User: The target is the bacterial Tol-Pal protein YbgF: MMQKASYAEATAAFSDFLQRNPNDSLADNARYWLGESYYARSDYPRAAETFLDAYEKNKTGPKAPDTLLKLGMALGKLDKKKEACASFRELSRSFPNATAQIKDKAAQESQRIGCS

The starting antibody Fv is: VH: EVQLQQSGPELVQPGASVKISCKTSGYNFEKYSVHWVKQSHGKSLEWIGGINAGTGEASYKQSFKDKATLTVDKSSSTAYMELNSLTSEDSAVYYCATGHFKYWGQGTLVTVSA VL: DILLTQSPAILSVSPGERVSFSCRASQSVETNLHWFQQRINGSPRLLIEYATDLQSGIPSRFSGSGSGTDFTLTINSVESEDIADYYCQQNYEDPLTFGSGTKLEIK

Predicted starting complex, target first:
């Protein structure tokens, strides 16, 4: 999955897997990687929709902090300030033990887009 | 604009300590970690550790736990790294970085002379 | 610790050529792989974040690709100002690590 064409193939594969296996133990990872595939292709509307769906389906999973970060980043790319800021606030509130790298990036994005 | 201004070069004897400062401006200091990176002459970059400027909590690469001490002074928006028991292996340029490595100081040359 | 292996150590190309820098991680870092440029006597400069996210102010001739263990930085038409050392960095897990670097020379 190293080229834009490879991301398109990854998108199709993850989407197909999820359609066939929506409750599989790997579904949470697949949803995250589907969102990442859209993000890598600069398809920020679909990335944001996918990350939001991923978070809503498992708010406590190991990918939840990463998902909220990427959701906020995708929404920031779409110039959806209020929604991006809400995602970063949810990350801070619900995942105080997230890695320093995730928290630092969320803080950087919050400042860049002017979150209060 | 975001700026990180490091203290000037240090020439020191083996066994001494140095304290490098990294004065920041142009952003909310307490919201970001400050990271410290070592670069020996002709070699790659090596992460030393990072400190949460809001809480003062620091984490270190294992090899630097007994060598480096990271602190912050919130009132002056300044991060510090103290290196103790210096040897020639500690001669390097040291950088501070913040904003998820978007912003870097200019580097501080530390030379430990025999 | 996650080892980042960059190859080759030196790239020599003519102006206008396309050049690619390789970074291989000893284990998956997902997309937590970032690229830096360091010119002589300069501080590192963030080029690409999260494998593919081009930073503001970086020329569009720079791009990144990859995930997992294999990552590539590409300059599609090298300019003389691109003479520098290039490093990859992972922040997937502590300790954060950098690759050994690739030096870009212009013939």
């Amino acid at each position: 999955m190293m080229q834009k064409a490879s991301y398109a193939e990854a998108t199709a594969a993850f989407s197909d897997f999820l359609q066939r296996n929506p409750n599989d133990s790997l579904a949470d990872n697949a949803r995250y990687w589907l969102g990442e595939s859209y993000y890598a292709r600069s398809d920020y509307p679909r990335a944001a929709e996918t990350f939001l769906d991923a978070y809503e389906k498992n708010k406590t999973g190991p990918k939840a902090p990463d998902t909220l970060l990427k959701l906020g980043m995708a929404l920031g790319k779409l110039d959806k300030k209020k929604e991006a800021c809400a995602s970063f606030r949810e990350l801070s509130r619900s995942f105080p033990n997230a890695t320093a790298q995730i928290k630092d990036k969320a803080a950087q994005e919050s400042q860049r887009i002017g979150c209060s | 604009e975001v700026q990180l201004q490091q203290s000037g070069p240090e020439l020191v004897q083996p066994g001494a300590s140095v304290k490098i400062s990294c004065k920041t401006s142009g952003y909310n200091f307490e919201k970001y970690s400050v990271h410290w990176v070592k670069q020996s002459h002709g070699k790659s970059l090596e992460w030393i550790g990072g400190i949460n400027a809001g809480t003062g909590e620091a984490s270190y690469k294992q090899s630097f736990k007994d060598k480096a001490t990271l602190t912050v002074d919130k009132s002056s928006s300044t991060a510090y790294m103290e290196l103790n028991s210096l040897t020639s292996e500690d001669s390097a340029v040291y950088y501070c970085a913040t904003g998820h490595f978007k912003y870097w100081g200019q580097g501080t040359l530390v030379t430990v002379s025999a | 610790d996650i080892l980042l292996t960059q190859s080759p150590a030196i790239l020599s190309v003519s102006p206008g050529e396309r050049v690619s820098f390789s970074c291989r991680a000893s284990q998956s870092v997902e997309t937590n792989l970032h690229w830096f440029q360091q010119r002589i006597n300069g501080s590192p400069r963030l080029l690409i974040e999260y494998a593919t996210d081009l930073q503001s102010g970086i020329p569009s001739r720079f791009s990144g690709s990859g995930s997992g263990t294999d990552f590539t930085l590409t300059i599609n038409s090298v300019e003389s100002e691109d003479i520098a050392d290039y490093y990859c960095q992972q922040n997937y897990e502590d300790p954060l690590t950098f690759g050994s670097g690739t030096k870009l020379e212009i013939k």

Where does it sit?

Expert: On a helical surface. Numbering each chain sequentially, the heavy chain meets target Q101 to Q111, while the light chain shares Q101 and K105 and reaches target W33, Y39, K70 and K77, among others. Every structure and outcome here is computed, and none has been checked by experiment.

User: What does light D53H do?

Expert: The mutant ranks about level with the parent, which stays. In CDR-L2, aspartate hydrogen-bonds to target Y39 and forms a salt bridge with K77. Histidine instead rests against target R112 in a different pose, so the tie says little about how dispensable the original contacts are.

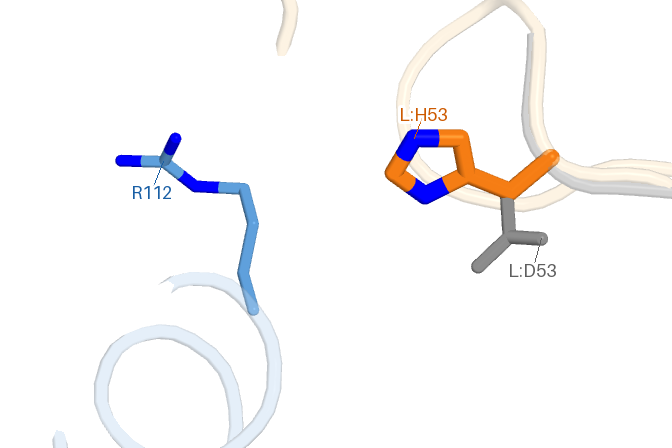
Light D53H near target R112, with the old binder overlaid on the new pose, the old side chain gray, the new one orange and the target's residues blue. Dashes in these pictures mark polar contacts in a single prediction; some don't hold up in repeat predictions, and the text doesn't count them.

User: And light D53W?

Expert: It is a large predicted loss. Tryptophan is bulky and cannot pair with the charge on target K77. No reliable pose emerges, so crowding is only a possible cause.

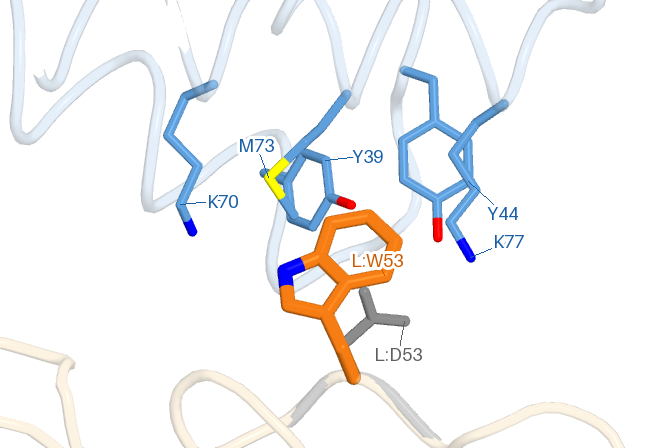
Light D53W overlaid on the parent's pose, with target Y39, M73 and K77.

User: What about heavy G99L?

Expert: It ranks lower. This CDR-H3 glycine hydrogen-bonds through its backbone to target Q108. Leucine adds bulk and restricts backbone shape, which may disturb the loop, though its placement is uncertain.

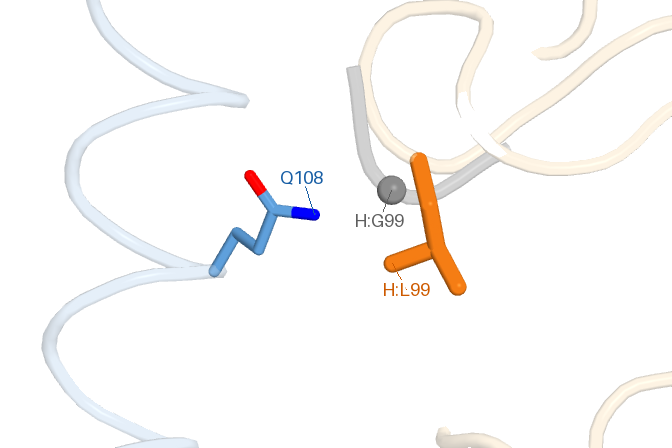
Heavy G99L with target Q108.

User: Next door, heavy H100N?

Expert: Predicted affinity falls sharply. The histidine ring lies against target Q101 and K105, a surface the smaller asparagine may cover poorly. The mutant has no dependable pose to confirm that.

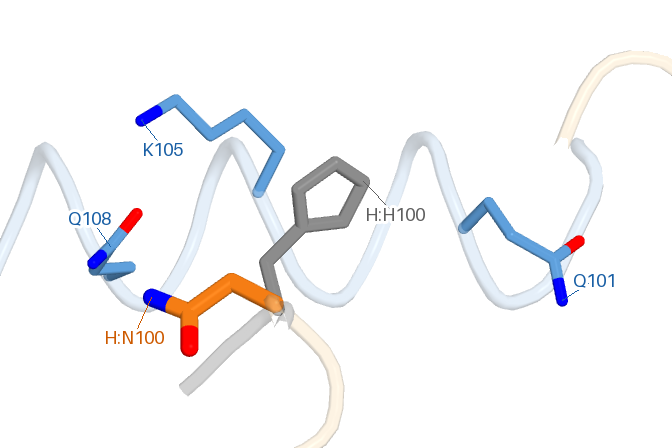
Heavy H100N overlaid on the parent's pose, with target Q101, K105 and Q108.

User: How does light E49R fare?

Expert: It badly underperforms in silico. This framework glutamate lies along target K105 and forms a salt bridge with it. Arginine would set positive charge against positive charge, a plausible reason why no convincing complex appears.

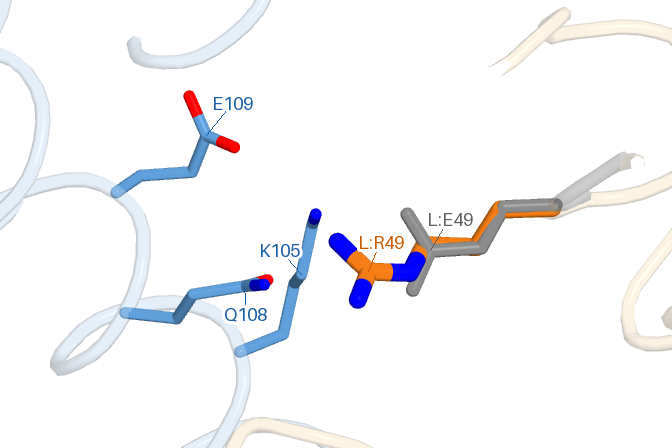
Light E49R overlaid on the parent's pose, with target K105, Q108 and E109.

User: And light N91T?

Expert: This is a predicted gain, and the mutant becomes the parent. Both residues sit against target Q101 from CDR-L3, while heavy Y32 loses its hydrogen bond to the target A107 backbone. Compact, branched threonine may fit better, but the contacts do not show why.

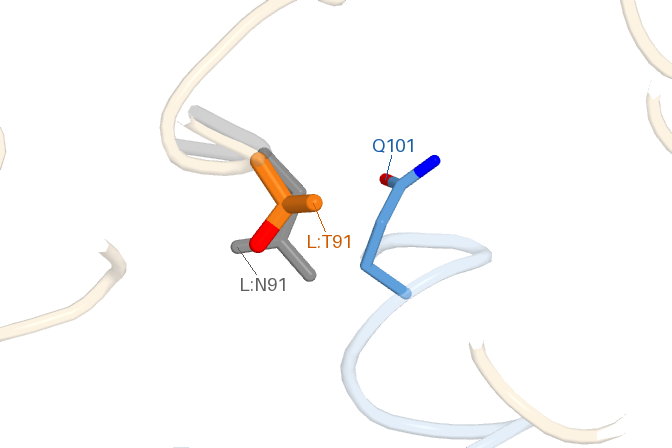
Light N91T with target Q101.

User: What does light E49D do?

Expert: Predicted affinity rises, so D49 joins T91 in the parent. Aspartate keeps the salt bridge to target K105 without lying along the lysine. Heavy Y32 regains its bond to target A107, and heavy H100 now touches D104. The shorter acid may let the heavy chain settle closer.

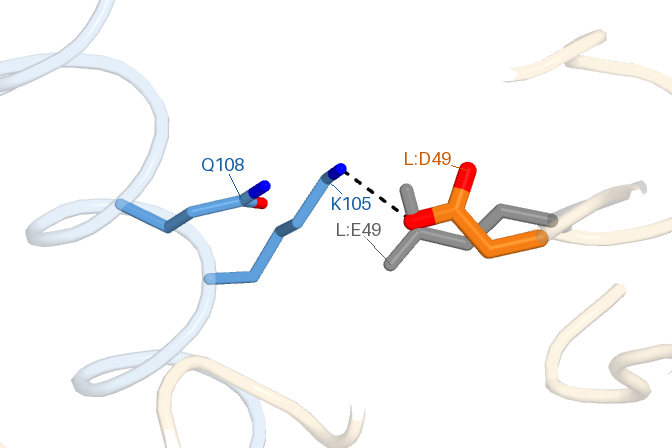
Light E49D with target K105 and Q108.

User: What about light Y50L?

Expert: It ranks far lower. The CDR-L2 tyrosine rests on target K70 and K105, whereas leucine meets M73 and K105. New contacts from heavy Y32 to target D104 and light D49 to K105 do not compensate. A broad ring probably suits the lysines' long hydrocarbon stems better.

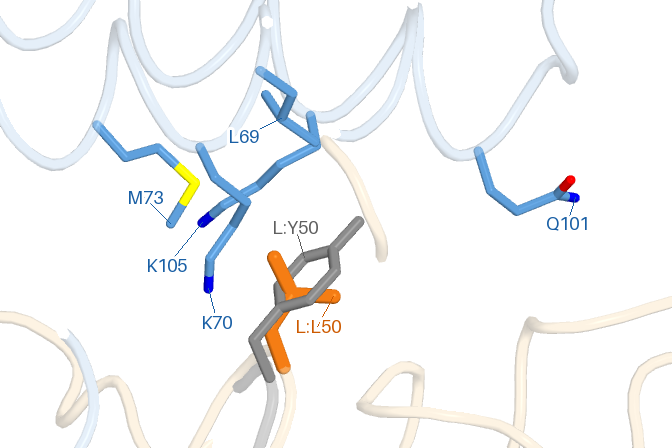
Light Y50L with target K70, M73 and K105.

User: And light L96H?

Expert: The predicted loss is large. This CDR-L3 leucine only grazes target Q101, and histidine makes no consistent target contact. Light Y50 also loses its contact with target K70, so leucine may help shape the surrounding binder surface.

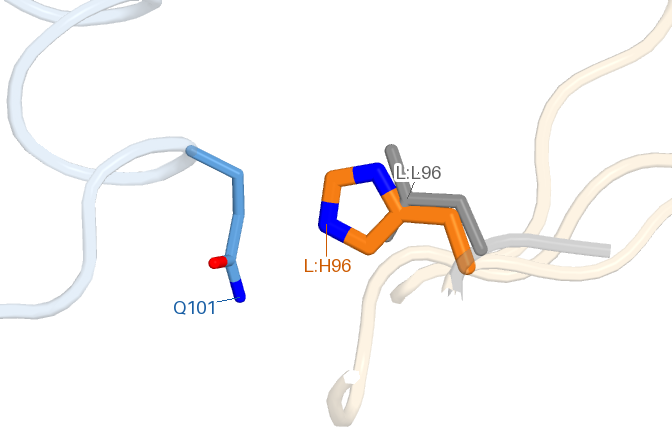
Light L96H with target Q101.

User: How does heavy Y32F compare?

Expert: It outperforms the parent in silico and is carried forward. In CDR-H1, tyrosine hydrogen-bonds to target Q111 and the backbone of A107 and Q108. Phenylalanine gives up these bonds but still lies against A107 and Q108. The ring seems to be what matters, and the hydroxyl may not repay the cost of shedding water.

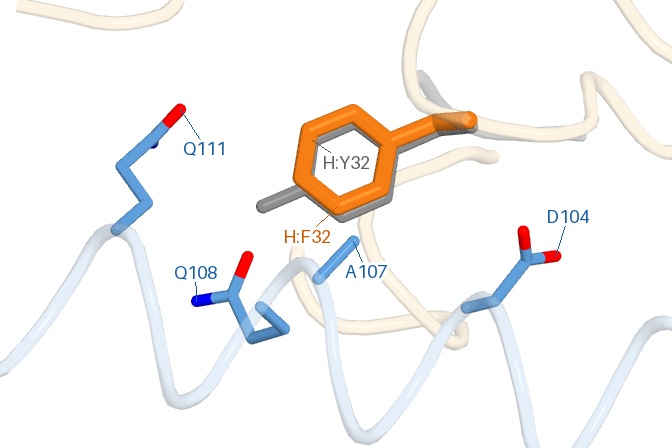
Heavy Y32F with target A107, Q108 and Q111.

User: In the same loop, heavy Y27H?

Expert: The ranking is essentially unchanged, and the parent keeps tyrosine. Either ring only brushes target Q111, consistent with a position at the rim.

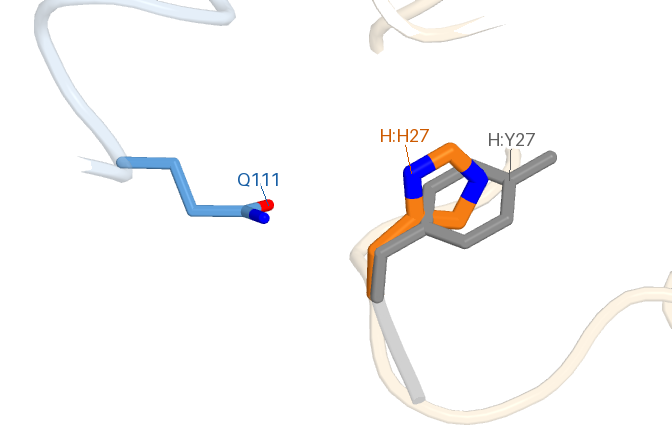
Heavy Y27H with target Q111.

User: What about light D94N?

Expert: It makes no clear predicted difference and is not kept. Acid and amide alike skim target Q101 from CDR-L3, so the charge seems unimportant. Light T31 loses a hydrogen bond to target K70 at no evident cost.

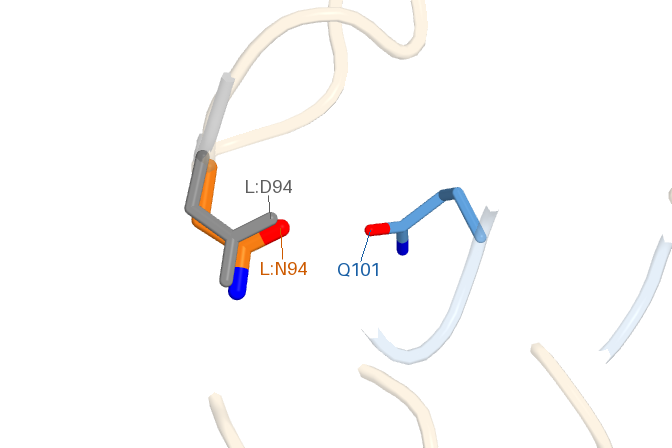
Light D94N with target Q101.

User: And light T91L?

Expert: The mutant underperforms in silico. Threonine sits against target Q101, but leucine hardly reaches it despite being larger, and the bond from light T31 to target K70 disappears. The extra bulk may fit awkwardly.

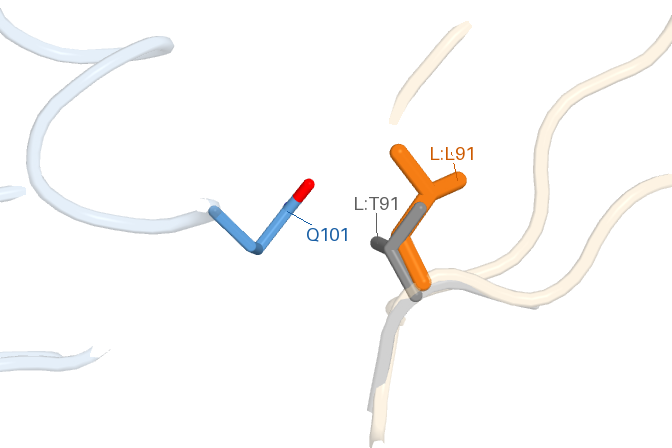
Light T91L with target Q101.

User: What happens with light D49E?

Expert: Predicted affinity falls. Glutamate keeps the salt bridge and again lies along target K105, while light T52 picks up target Y7. Despite the added contact, this reversal supports the earlier preference for the shorter acid.

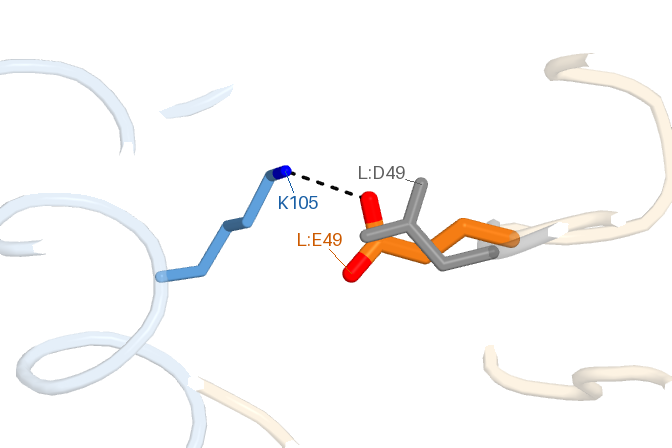
Light D49E with target K105.

User: And light T91E?

Expert: It ranks lower. Glutamate still touches target Q101, and light D94 gains a hydrogen bond there. However, heavy H100 loses its contact with Q101, light T31 its bond to target K70, and light D53 its salt bridge to K77. As with leucine, a longer side chain appears to unsettle other contacts.

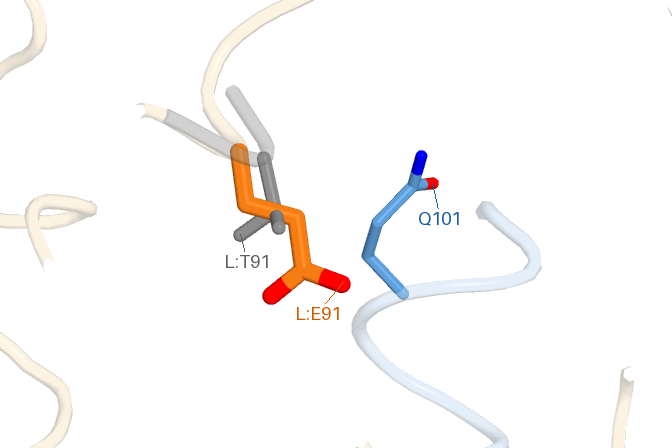
Light T91E with target Q101.

User: Which design comes out best?

Expert: The one combining heavy Y32F with light E49D and N91T. It ranks far above the start, with a confidently predicted interface.

Its sequences are: VH: EVQLQQSGPELVQPGASVKISCKTSGYNFEKFSVHWVKQSHGKSLEWIGGINAGTGEASYKQSFKDKATLTVDKSSSTAYMELNSLTSEDSAVYYCATGHFKYWGQGTLVTVSA VL: DILLTQSPAILSVSPGERVSFSCRASQSVETNLHWFQQRINGSPRLLIDYATDLQSGIPSRFSGSGSGTDFTLTINSVESEDIADYYCQQTYEDPLTFGSGTKLEIK

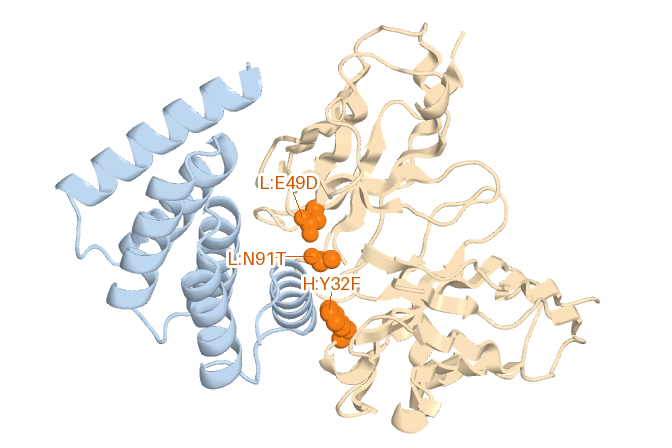
The final complex, with the target pale blue, the binder pale orange and side chains that differ from the start as orange spheres.

User: What does this target want from a binder?

Expert: The predictions favor a short acid at light 49 facing target K105, tyrosine at light 50 across K70, M73 and K105, and phenylalanine at heavy 32 against A107 and Q108. Around target Q101, they favor histidine at heavy 100, compact threonine at light 91 and leucine at light 96.

Light D53 pairs with target Y39 and K77, though histidine ties in another pose. Heavy S33 bonds to target D104, and light E30 and T31 meet W33, but these positions are untested. Heavy 27 and light 94 tolerate the conservative replacements tried.

The predictions disfavor positive charge opposite target K105, tryptophan at light 53, longer side chains at light 91, and giving up heavy G99, heavy H100, light Y50 or light L96 for the replacements tried. Overall, small refinements that preserve ring contacts and charge pairing fare better than added bulk.